# Redesigning an antibody Fv against a PTS EIIA domain

## The starting design

The starting design is an antibody Fv modelled against a PTS EIIA type-2 domain-containing protein from Spirochaetota, where it lies across a helix and the neighbouring loops. All structures and outcomes here are predictions, with no measured affinities behind them.

Target: MNLRTVLTPETVELHLKGTTKEQIIDEMLEILIKAGKVTDKAAALECVLDRERKMSTGMKHGIAIPHGKTDTVSDLVACIGISDNPVDFDSLDQEPCRIFIMTLSPVNKTGPHLQFLAEVSLLFKSADKRQEILKTNDKAEVIRILTE

Starting Fv: VH: DVQLQESGPSLVKPSQTLSLTCSVTGDSVEDDIWSWIRKFPGNRLEYMGFVFLRDIIFYNPSLKSRISITRDTSKNQYYLDLNSVTTEDTATYYCANLNRAYWGQGTLVTVSA VL: DIVLTQSPATLSVTPGNSVSLSCRASQSIDSELHWYQQKSHESPRLLIKYASTLVSGIPSRFSGSGSGTDFTLSINSVETEDFGMYFCQQSFGKHRTFGGGTKLEIK

Folding the sequences together gives this model.
């Protein structure tokens, strides 16, 4: 799955307001709803929260990747959110998170979902890309940083 | 310049645990999907499993009671443990990153009394 | 589990001729099908990814086609270096299964 085919400026939010994990997940789903990618918020919220309860998706360096599987989407959908405030996500390095990438996929398309998560994780190894994303005020620039 | 290198015993006795190490240079084991695959005599390939982010793990159901895949990011290595081996586990074992098409050279492990 | 069935099991060909190798999936896997070559004493080498995308550095005589359940690897004008095993492999599920292989050998 190509990042440029999944992400558009409509799936980017630069100013998440949530202060808790659950609030961030709720706001991220609203991005997908507003972009027309998700229609059943309750099903999507349940699957993401269920996945998060098994093991936190907070990674290193202020990144979290909340995700879930639901047959209420027909293909992989994703969004990016940047939080105004650091949010505790029980991360691997115990640092709060500011950059969030949420994905939802049909239950039977696990391979492409994992591949997308792997690509995103590799891109966020770059400290320069993380810093550029945190500084930008342009949704299209976020996508450019990740796809170049 | 990513290189994967398998290491471990070439001979293991039945009922013992087969333990292999994959040493990775040129990339980090914490940020991608890292797999174990084996090739049996007769040229059949079997996908064994992977380790991924925050302990997202898959084990082939035919092996799930016997297999463990773990990693050590400080050494940039990941590991295969296969318990209670039999002669049917004789194979060439590969570590691989399938997303980037990187494979180790493979190591032949013989299970014999 | 997604089963990949390759046919034929063995294919004998005179260098210079063209061949096609078949891989059939037990369910639709969209285009999540990849082709590998493995020569004796070597690790698998990726030839085609996502059914039809030629990997950089692989000769253009290799091509892939298909989607859903039926996939084909084609080799135009087989060269002596092309003899060996060919495997299909799918990435649609977590269990990234391989096909049983096709041995390409000199006629």
């Amino acid at each position: 799955m190509n990042l440029r085919t999944v992400l558009t400026p409509e799936t980017v939010e630069l100013h998440l307001k949530g202060t808790t994990k659950e609030q961030i997940i709720d706001e991220m789903l609203e991005i997908l709803i507003k972009a027309g990618k998700v229609t059943d918020k309750a099903a999507a919220l349940e699957c993401v929260l269920d996945r998060e309860r098994k093991m936190s998706t907070g990674m290193k360096h202020g990144i979290a990747i909340p995700h879930g599987k639901t047959d209420t989407v027909s293909d992989l959908v994703a969004c990016i959110g940047i939080s105004d405030n650091p949010v505790d996500f029980d991360s691997l390095d115990q640092e709060p998170c500011r950059i969030f990438i949420m994905t939802l996929s049909p239950v039977n398309k696990t391979g492409p979902h994992l591949q997308f998560l792997a690509e995103v994780s590799l891109l966020f190894k770059s400290a320069d890309k993380r810093q550029e994303i945190l500084k930008t005020n342009d949704k299209a620039e976020v996508i450019r940083i990740l796809t170049e | 310049d990513v290189q994967l290198q398998e290491s471990g015993p070439s001979l293991v006795k039945p009922s013992q645990t087969l333990s292999l190490t994959c040493s990775v240079t040129g990339d980090s084991v914490e940020d991608d999907i890292w797999s174990w695959i084996r090739k049996f005599p007769g040229n059949r390939l079997e996908y064994m499993g992977f380790v991924f982010l925050r302990d997202i793990i898959f084990y082939n159901p035919s092996l799930k009671s016997r297999i463990s895949i773990t990693r050590d990011t400080s050494k940039n290595q990941y590991y295969l443990d296969l318990n209670s081996v039999t002669t049917e586990d004789t194979a060439t074992y590969y570590c691989a990153n399938l997303n980037r098409a990187y494979w180790g050279q493979g190591t032949l492990v013989t299970v014999s009394a | 589990d997604i089963v990949l069935t390759q046919s034929p099991a063995t294919l004998s060909v005179t260098p210079g001729n063209s061949v096609s190798l078949s891989c059939r999936a037990s369910q639709s896997i969209d285009s999540e099908l990849h082709w590998y070559q493995q020569k004796s004493h070597e690790s698998p080498r990726l030839l085609i990814k996502y059914a039809s995308t030629l990997v950089s550095g692989i000769p253009s005589r290799f091509s892939g086609s298909g989607s859903g359940t039926d996939f084909t690897l084609s080799i135009n004008s087989v060269e002596t270096e092309d003899f060996g095993m060919y495997f299909c492999q799918q990435s649609f599920g977590k269990h990234r299964t391989f096909g049983g292989g096709t041995k390409l050998e000199i006629k």

Binder residues carry H: for the heavy chain or L: for the light chain, and unprefixed residues belong to the target. Numbering runs sequentially along each chain and follows no antibody scheme.

At the centre, H:Ile33, H:Phe50 and H:Phe52 cover a hydrophobic helix face formed by Leu114, Leu117 and Ala118. H:Leu53 rests on Met59 and Ile65. H:Arg54 lies against Met55, Met59 and Leu92 and hydrogen-bonds to the backbones of Gly58 and Asp90. L:Phe92 meets Asn108 and Lys109, with a main-chain hydrogen bond to Gly111. Around the rim, salt bridges join H:Asp27 to Lys125, H:Glu30 to Lys60 and L:Asp30 to Lys109.

Each round modifies the incumbent, the best design so far. Changes carry forward only when the variant replaces it.

## Round 1: H:F52Y + H:L53P + H:R54K

This variant comes out far behind in the prediction. It has no reliable placement on the target, so its contacts cannot be compared. All three original CDR-H2 side chains lie at the interface, and proline might distort their loop, but that is conjecture.

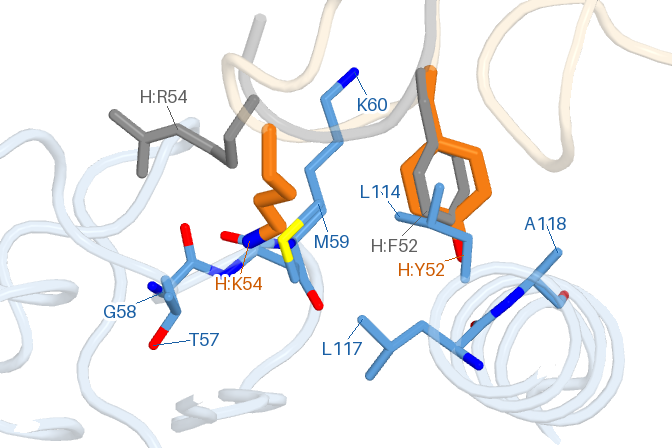
H:R54K and H:F52Y are overlaid on the earlier pose near Gly58, Met59 and Leu114, with old side chains gray, new ones orange and target residues blue. In every panel, a dashed line is a polar contact in that particular model; the text goes by what most predictions agree on, which may be fewer bonds.

## Round 2: H:D27F + H:D32E + H:L53E

The result is a predicted loss. H:Phe27 gives up the Lys125 salt bridge, although H:Glu30 picks it up, and H:Glu32 only grazes Leu122. H:Glu53 keeps Met59 but loses Ile65. A carboxylate probably suits these hydrophobic neighbours poorly.

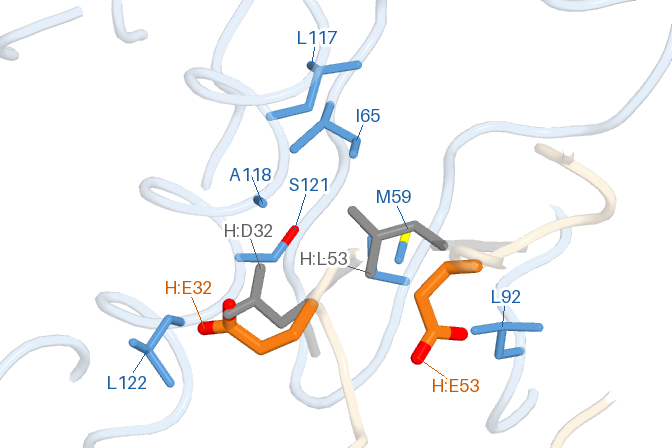
H:L53E and H:D32E are shown with Met59, Ile65 and Leu122.

## Round 3: H:F52I + H:N99Q + L:Y50H + L:S91P

These changes are expected to hurt. H:Ile52 retains Leu114 but not Leu117 or Ala118, and H:Ile33 slips off Leu114. H:Gln99 loosens from Gln115, which L:Pro91 now contacts, while L:His50 stays marginal. Thinner coverage of the helix may outweigh new contacts from H:Arg54 and H:Phe58.

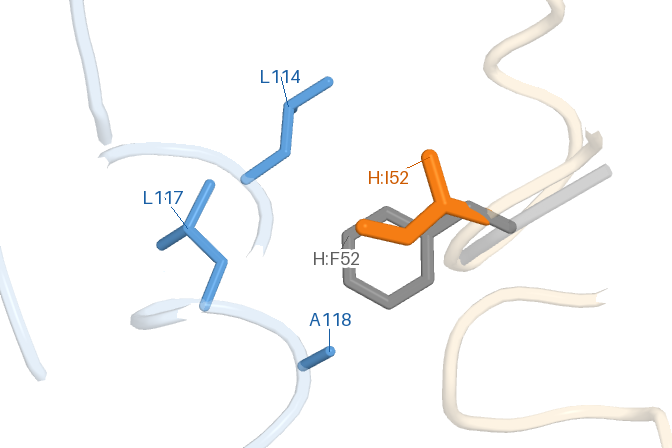
H:F52I faces Leu114, Leu117 and Ala118.

## Round 4: H:D31E + H:D32E + L:D30N + L:F92E

The variant is far inferior by the score. H:Glu32 takes over the Lys125 contact from H:31 and adds a salt bridge, but neutral L:Asn30 loses the bridge to Lys109. L:Glu92 keeps its Gly111 bond while leaving Asn108 and Lys109 for Pro112. Releasing Lys109 from both positions is a plausible cost.

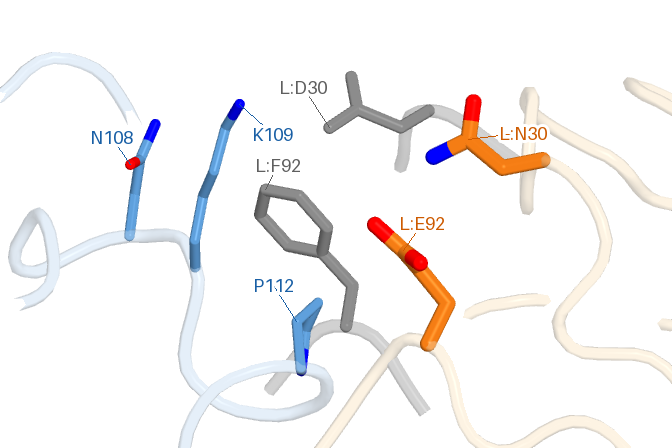
L:F92E and L:D30N appear beside Asn108, Lys109 and Pro112.

## Round 5: H:S28Y + H:F52Y + H:I56F + L:Y50K

This design is predicted to bind much more weakly. H:Tyr52 trades Leu114 for hydrogen bonds to Ser121 and the Leu117 backbone. H:Phe56 reaches Leu114, L:Lys50 bonds to Gln115, H:Tyr28 stays peripheral and H:Arg54 loses Met59. The contacts do not explain so large a drop, though burying a hydroxyl can cost more than its bonds repay.

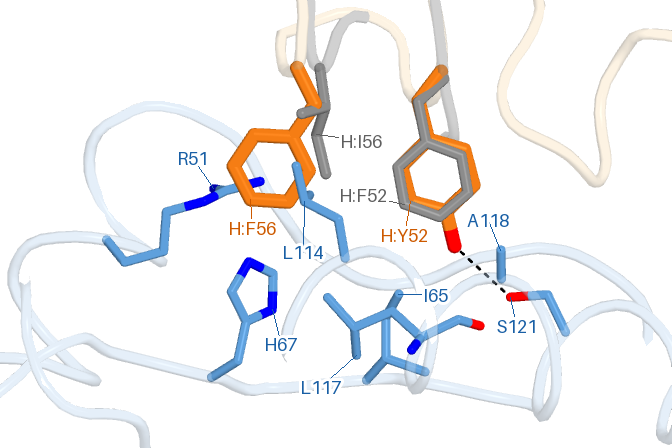
H:F52Y and H:I56F are drawn with Leu114, Leu117 and Ser121.

## Round 6: H:D27E + H:R54K + L:F92Y

The prediction is essentially level, and the incumbent stays. H:Glu27 loses the Lys125 bridge. H:Lys54 does much of the arginine's job, lying against Met55 and Leu92 and bonding to the Ser56 and Gly58 backbones. L:Tyr92 keeps Lys109 and adds a main-chain bond to Thr110. Lysine at H:54 therefore seems unlikely to explain round 1 alone.

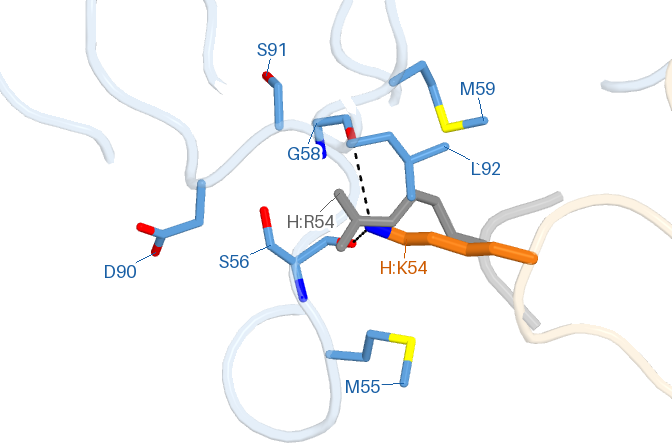
H:R54K sits among Met55, Ser56, Gly58 and Leu92.

## Round 7: H:E30N + H:R54V + L:E32V + L:R96S

The prediction puts this set behind. H:Asn30 loses the Lys60 salt bridge, L:Val32 loosens from Pro112 and L:Ser96 has no stable partner. H:Val54 still touches Met55 and Leu92, but its side chain cannot donate hydrogen bonds. Hydrophobic contact alone may be insufficient there.

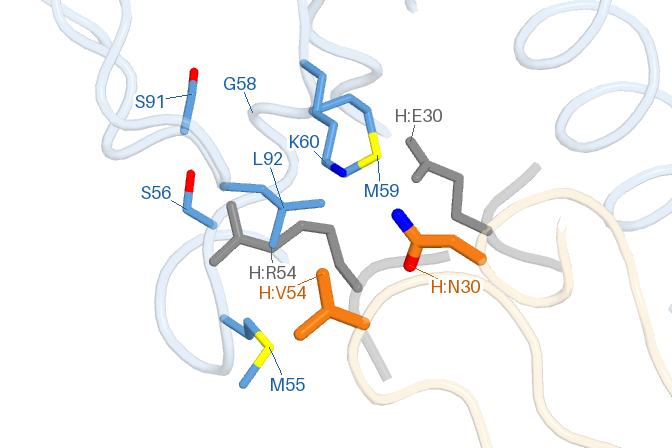
H:R54V and H:E30N are shown near Met55, Lys60 and Leu92.

## Round 8: H:D27R + H:E30D + H:L53I + H:R54T

Weaker binding is predicted. H:Arg27 rests on Leu122 instead of pairing with Lys125, and H:Asp30 switches from Lys60 to Lys125. H:Ile53 preserves the leucine's contacts. H:Thr54 loses the backbone bonds and most of the packing, again suggesting that this position needs length.

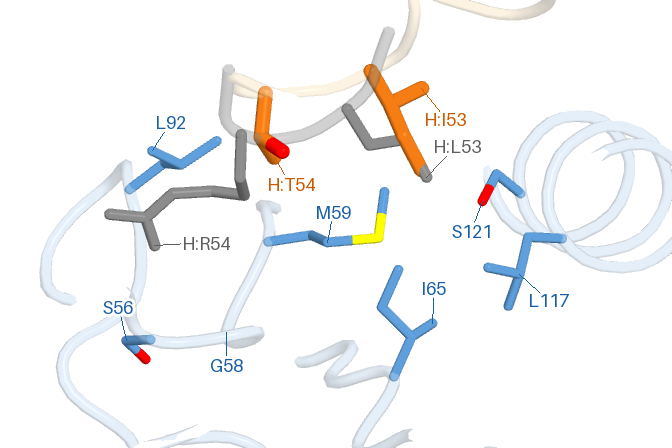
H:R54T and H:L53I appear with Gly58, Met59, Ile65 and Leu92.

## Round 9: H:D31S + H:F52I + H:L53V + L:R96Y

A large predicted loss follows. H:Ser31 and H:Val53 both reach Ser121 and Phe124, leaving Lys125 and Ile65 respectively, while L:Tyr96 only brushes the target. H:Ile52 nearly disengages from the helix and H:Ile33 loses Leu114. As in round 3, a loosened hydrophobic centre is a likely contributor.

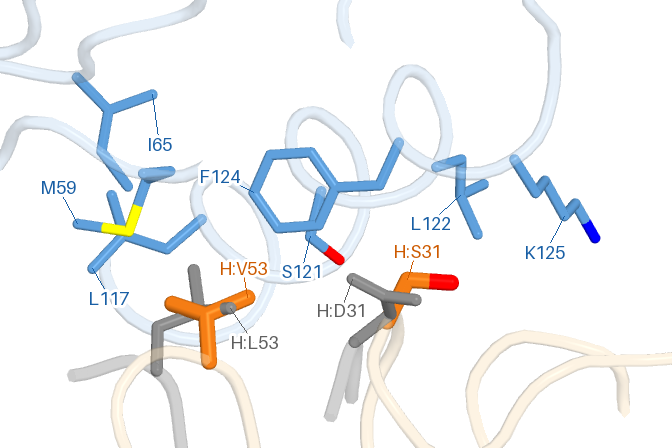
H:L53V and H:D31S are drawn beside Met59, Ser121 and Phe124.

## Round 10: H:D31Y + H:F52L + H:N99L + L:F92L

This variant comes out ahead in the prediction and becomes the incumbent. Where aspartate met only Lys125, H:Tyr31 spreads across Ser121, Phe124 and Lys125. L:Leu92 drops Asn108, keeps Lys109 and adds a main-chain bond to Thr110. H:Leu99 stays on Gln115, and L:Tyr50 engages Met1.

H:Leu52 holds only Leu114, as isoleucine did in round 3, so reduced contact there is not decisive alone. The broad tyrosine ring is a plausible source of the gain, but no variant isolates it.

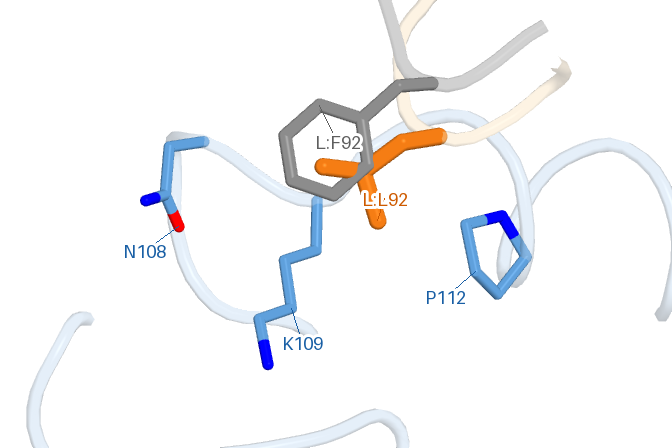
L:F92L is shown with Asn108, Lys109 and Pro112.

## Round 11: H:E30T + H:L99I + L:L92R + L:R96I

Against the new incumbent, these changes are expected to hurt badly. H:Thr30 forfeits the Lys60 bridge, and L:Arg92 brings a positive charge next to Lys109. H:Ile99 keeps Gln115, L:Ile96 makes no lasting contact and H:Ile33 loses Leu114. Lost attraction and added repulsion probably both matter.

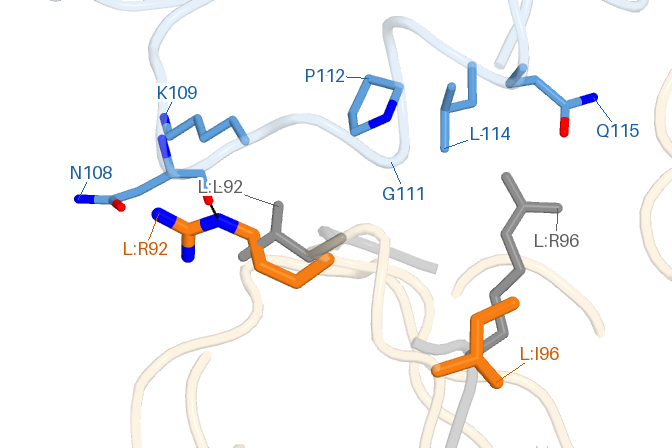
L:L92R and L:R96I appear near Lys109, Gly111 and Gln115.

## Round 12: H:D32V + H:L52I + H:R100Y

By the score, this design is inferior. H:Ile52 shifts from Leu114 to Leu117 and Ala118, while H:32 and H:100 make only glancing contacts before and after. The contacts offer no clear cause, although every variant with β-branched isoleucine at H:52 has fallen behind.

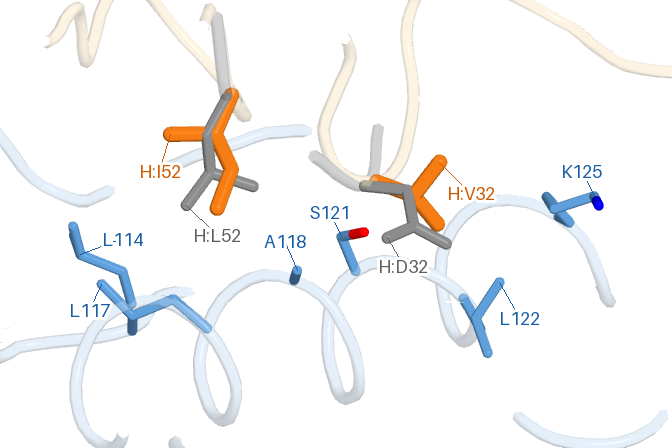
H:L52I and H:D32V are drawn along Leu114, Leu117, Ala118 and Ser121.

## Round 13: H:D55G + L:E32Q + L:K94E

The variant is predicted to bind more tightly, and all three changes carry forward. L:Lys94 sat near the like-charged Lys69, whereas L:Glu94 forms a salt bridge with it and also touches Leu114. H:Gly55 exchanges Met55 packing for a backbone hydrogen bond to Arg51, and L:Gln32 keeps Pro112. H:Arg54 recovers the Asp90 bond lost in round 10. Turning repulsion into attraction is the simplest reading, though the changes share the credit.

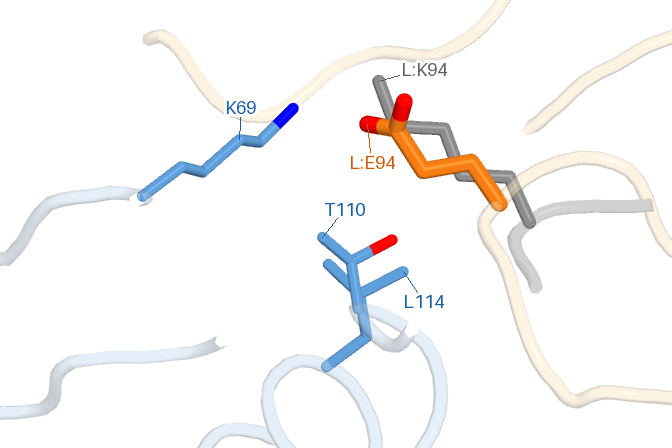
L:K94E is shown beside Lys69, Thr110 and Leu114.

## Round 14: H:F58G + L:G93S + L:R96Y

A predicted gain makes this the incumbent. None of the three positions contacts the target firmly before or after, so the effect appears indirect. H:Asp32 gains Leu122 and a backbone bond to Ser121, and H:Leu53 reaches Ser121. Meanwhile, packing lapses between H:Glu30 and Lys60, H:Leu52 and Leu114, and H:Leu99 and Gln115. This mixed exchange leaves the gain unexplained.

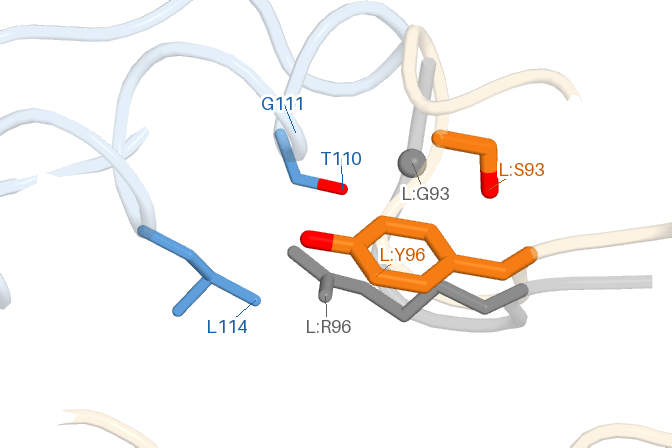
L:G93S and L:R96Y appear with Thr110, Gly111 and Leu114.

## Round 15: H:L52A + H:G55N + H:R100G + L:S91M

This set falls behind in the prediction. H:Ala52 no longer reaches Leu117 and Ala118, and H:Gly100 removes a salt bridge that the incumbent's arginine makes with Glu119. H:Asn55 finds no stable partner, while L:Met91 still engages Gln115. H:Asp32 and H:Ile33 also lose helix contacts, which new contacts with the target's loops apparently fail to offset.

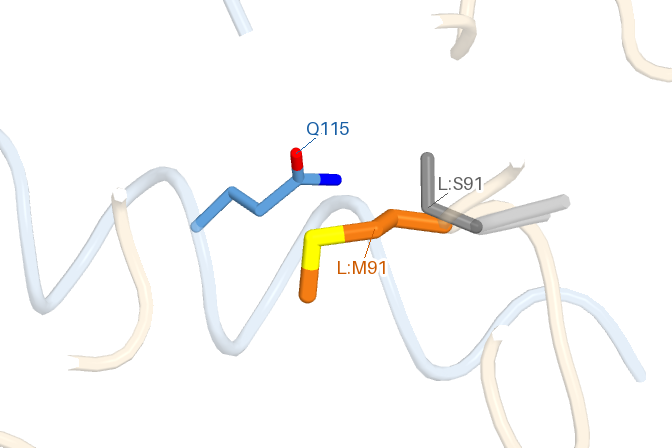
L:S91M is drawn next to Gln115.

## The resulting design

The best design is the round 14 variant, far superior to the start by the score and with a confidently predicted interface. It combines the changes of rounds 10, 13 and 14.

Final Fv: VH: DVQLQESGPSLVKPSQTLSLTCSVTGDSVEYDIWSWIRKFPGNRLEYMGFVLLRGIIGYNPSLKSRISITRDTSKNQYYLDLNSVTTEDTATYYCANLLRAYWGQGTLVTVSA VL: DIVLTQSPATLSVTPGNSVSLSCRASQSIDSQLHWYQQKSHESPRLLIKYASTLVSGIPSRFSGSGSGTDFTLSINSVETEDFGMYFCQQSLSEHYTFGGGTKLEIK

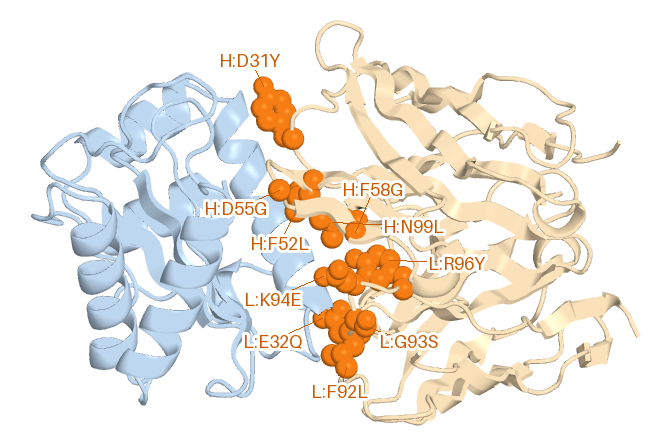
The whole final complex shows the target in pale blue, the binder in pale orange and side chains that differ from the start as orange spheres.

## What this target wants

The predictions favor hydrophobic cover over Leu114, Leu117 and Ala118, supplied by H:Ile33, H:Phe50, H:Ile56 and leucine or phenylalanine at H:52. Beside this centre, they favor leucine at H:53 against Met59 and a broad aromatic at H:31 against Phe124. H:54 appears to need a long hydrogen-bond donor, arginine or perhaps lysine, that reaches the Gly58 backbone. L:92 suits a bulky uncharged residue that lies on Lys109 while its main chain bonds to Gly111.

At the rim, the favored charges complement the target: H:Glu30 for Lys60, L:Asp30 for Lys109, L:Glu94 for Lys69 and H:Arg100 for Glu119. The bridge from H:Asp27 to Lys125 looks more dispensable.

The predictions disfavor short side chains at H:54, either charge at L:92, proline or glutamate at H:53, and tyrosine, isoleucine or alanine at H:52. Because every change is tested alongside others, each of these preferences remains an inference.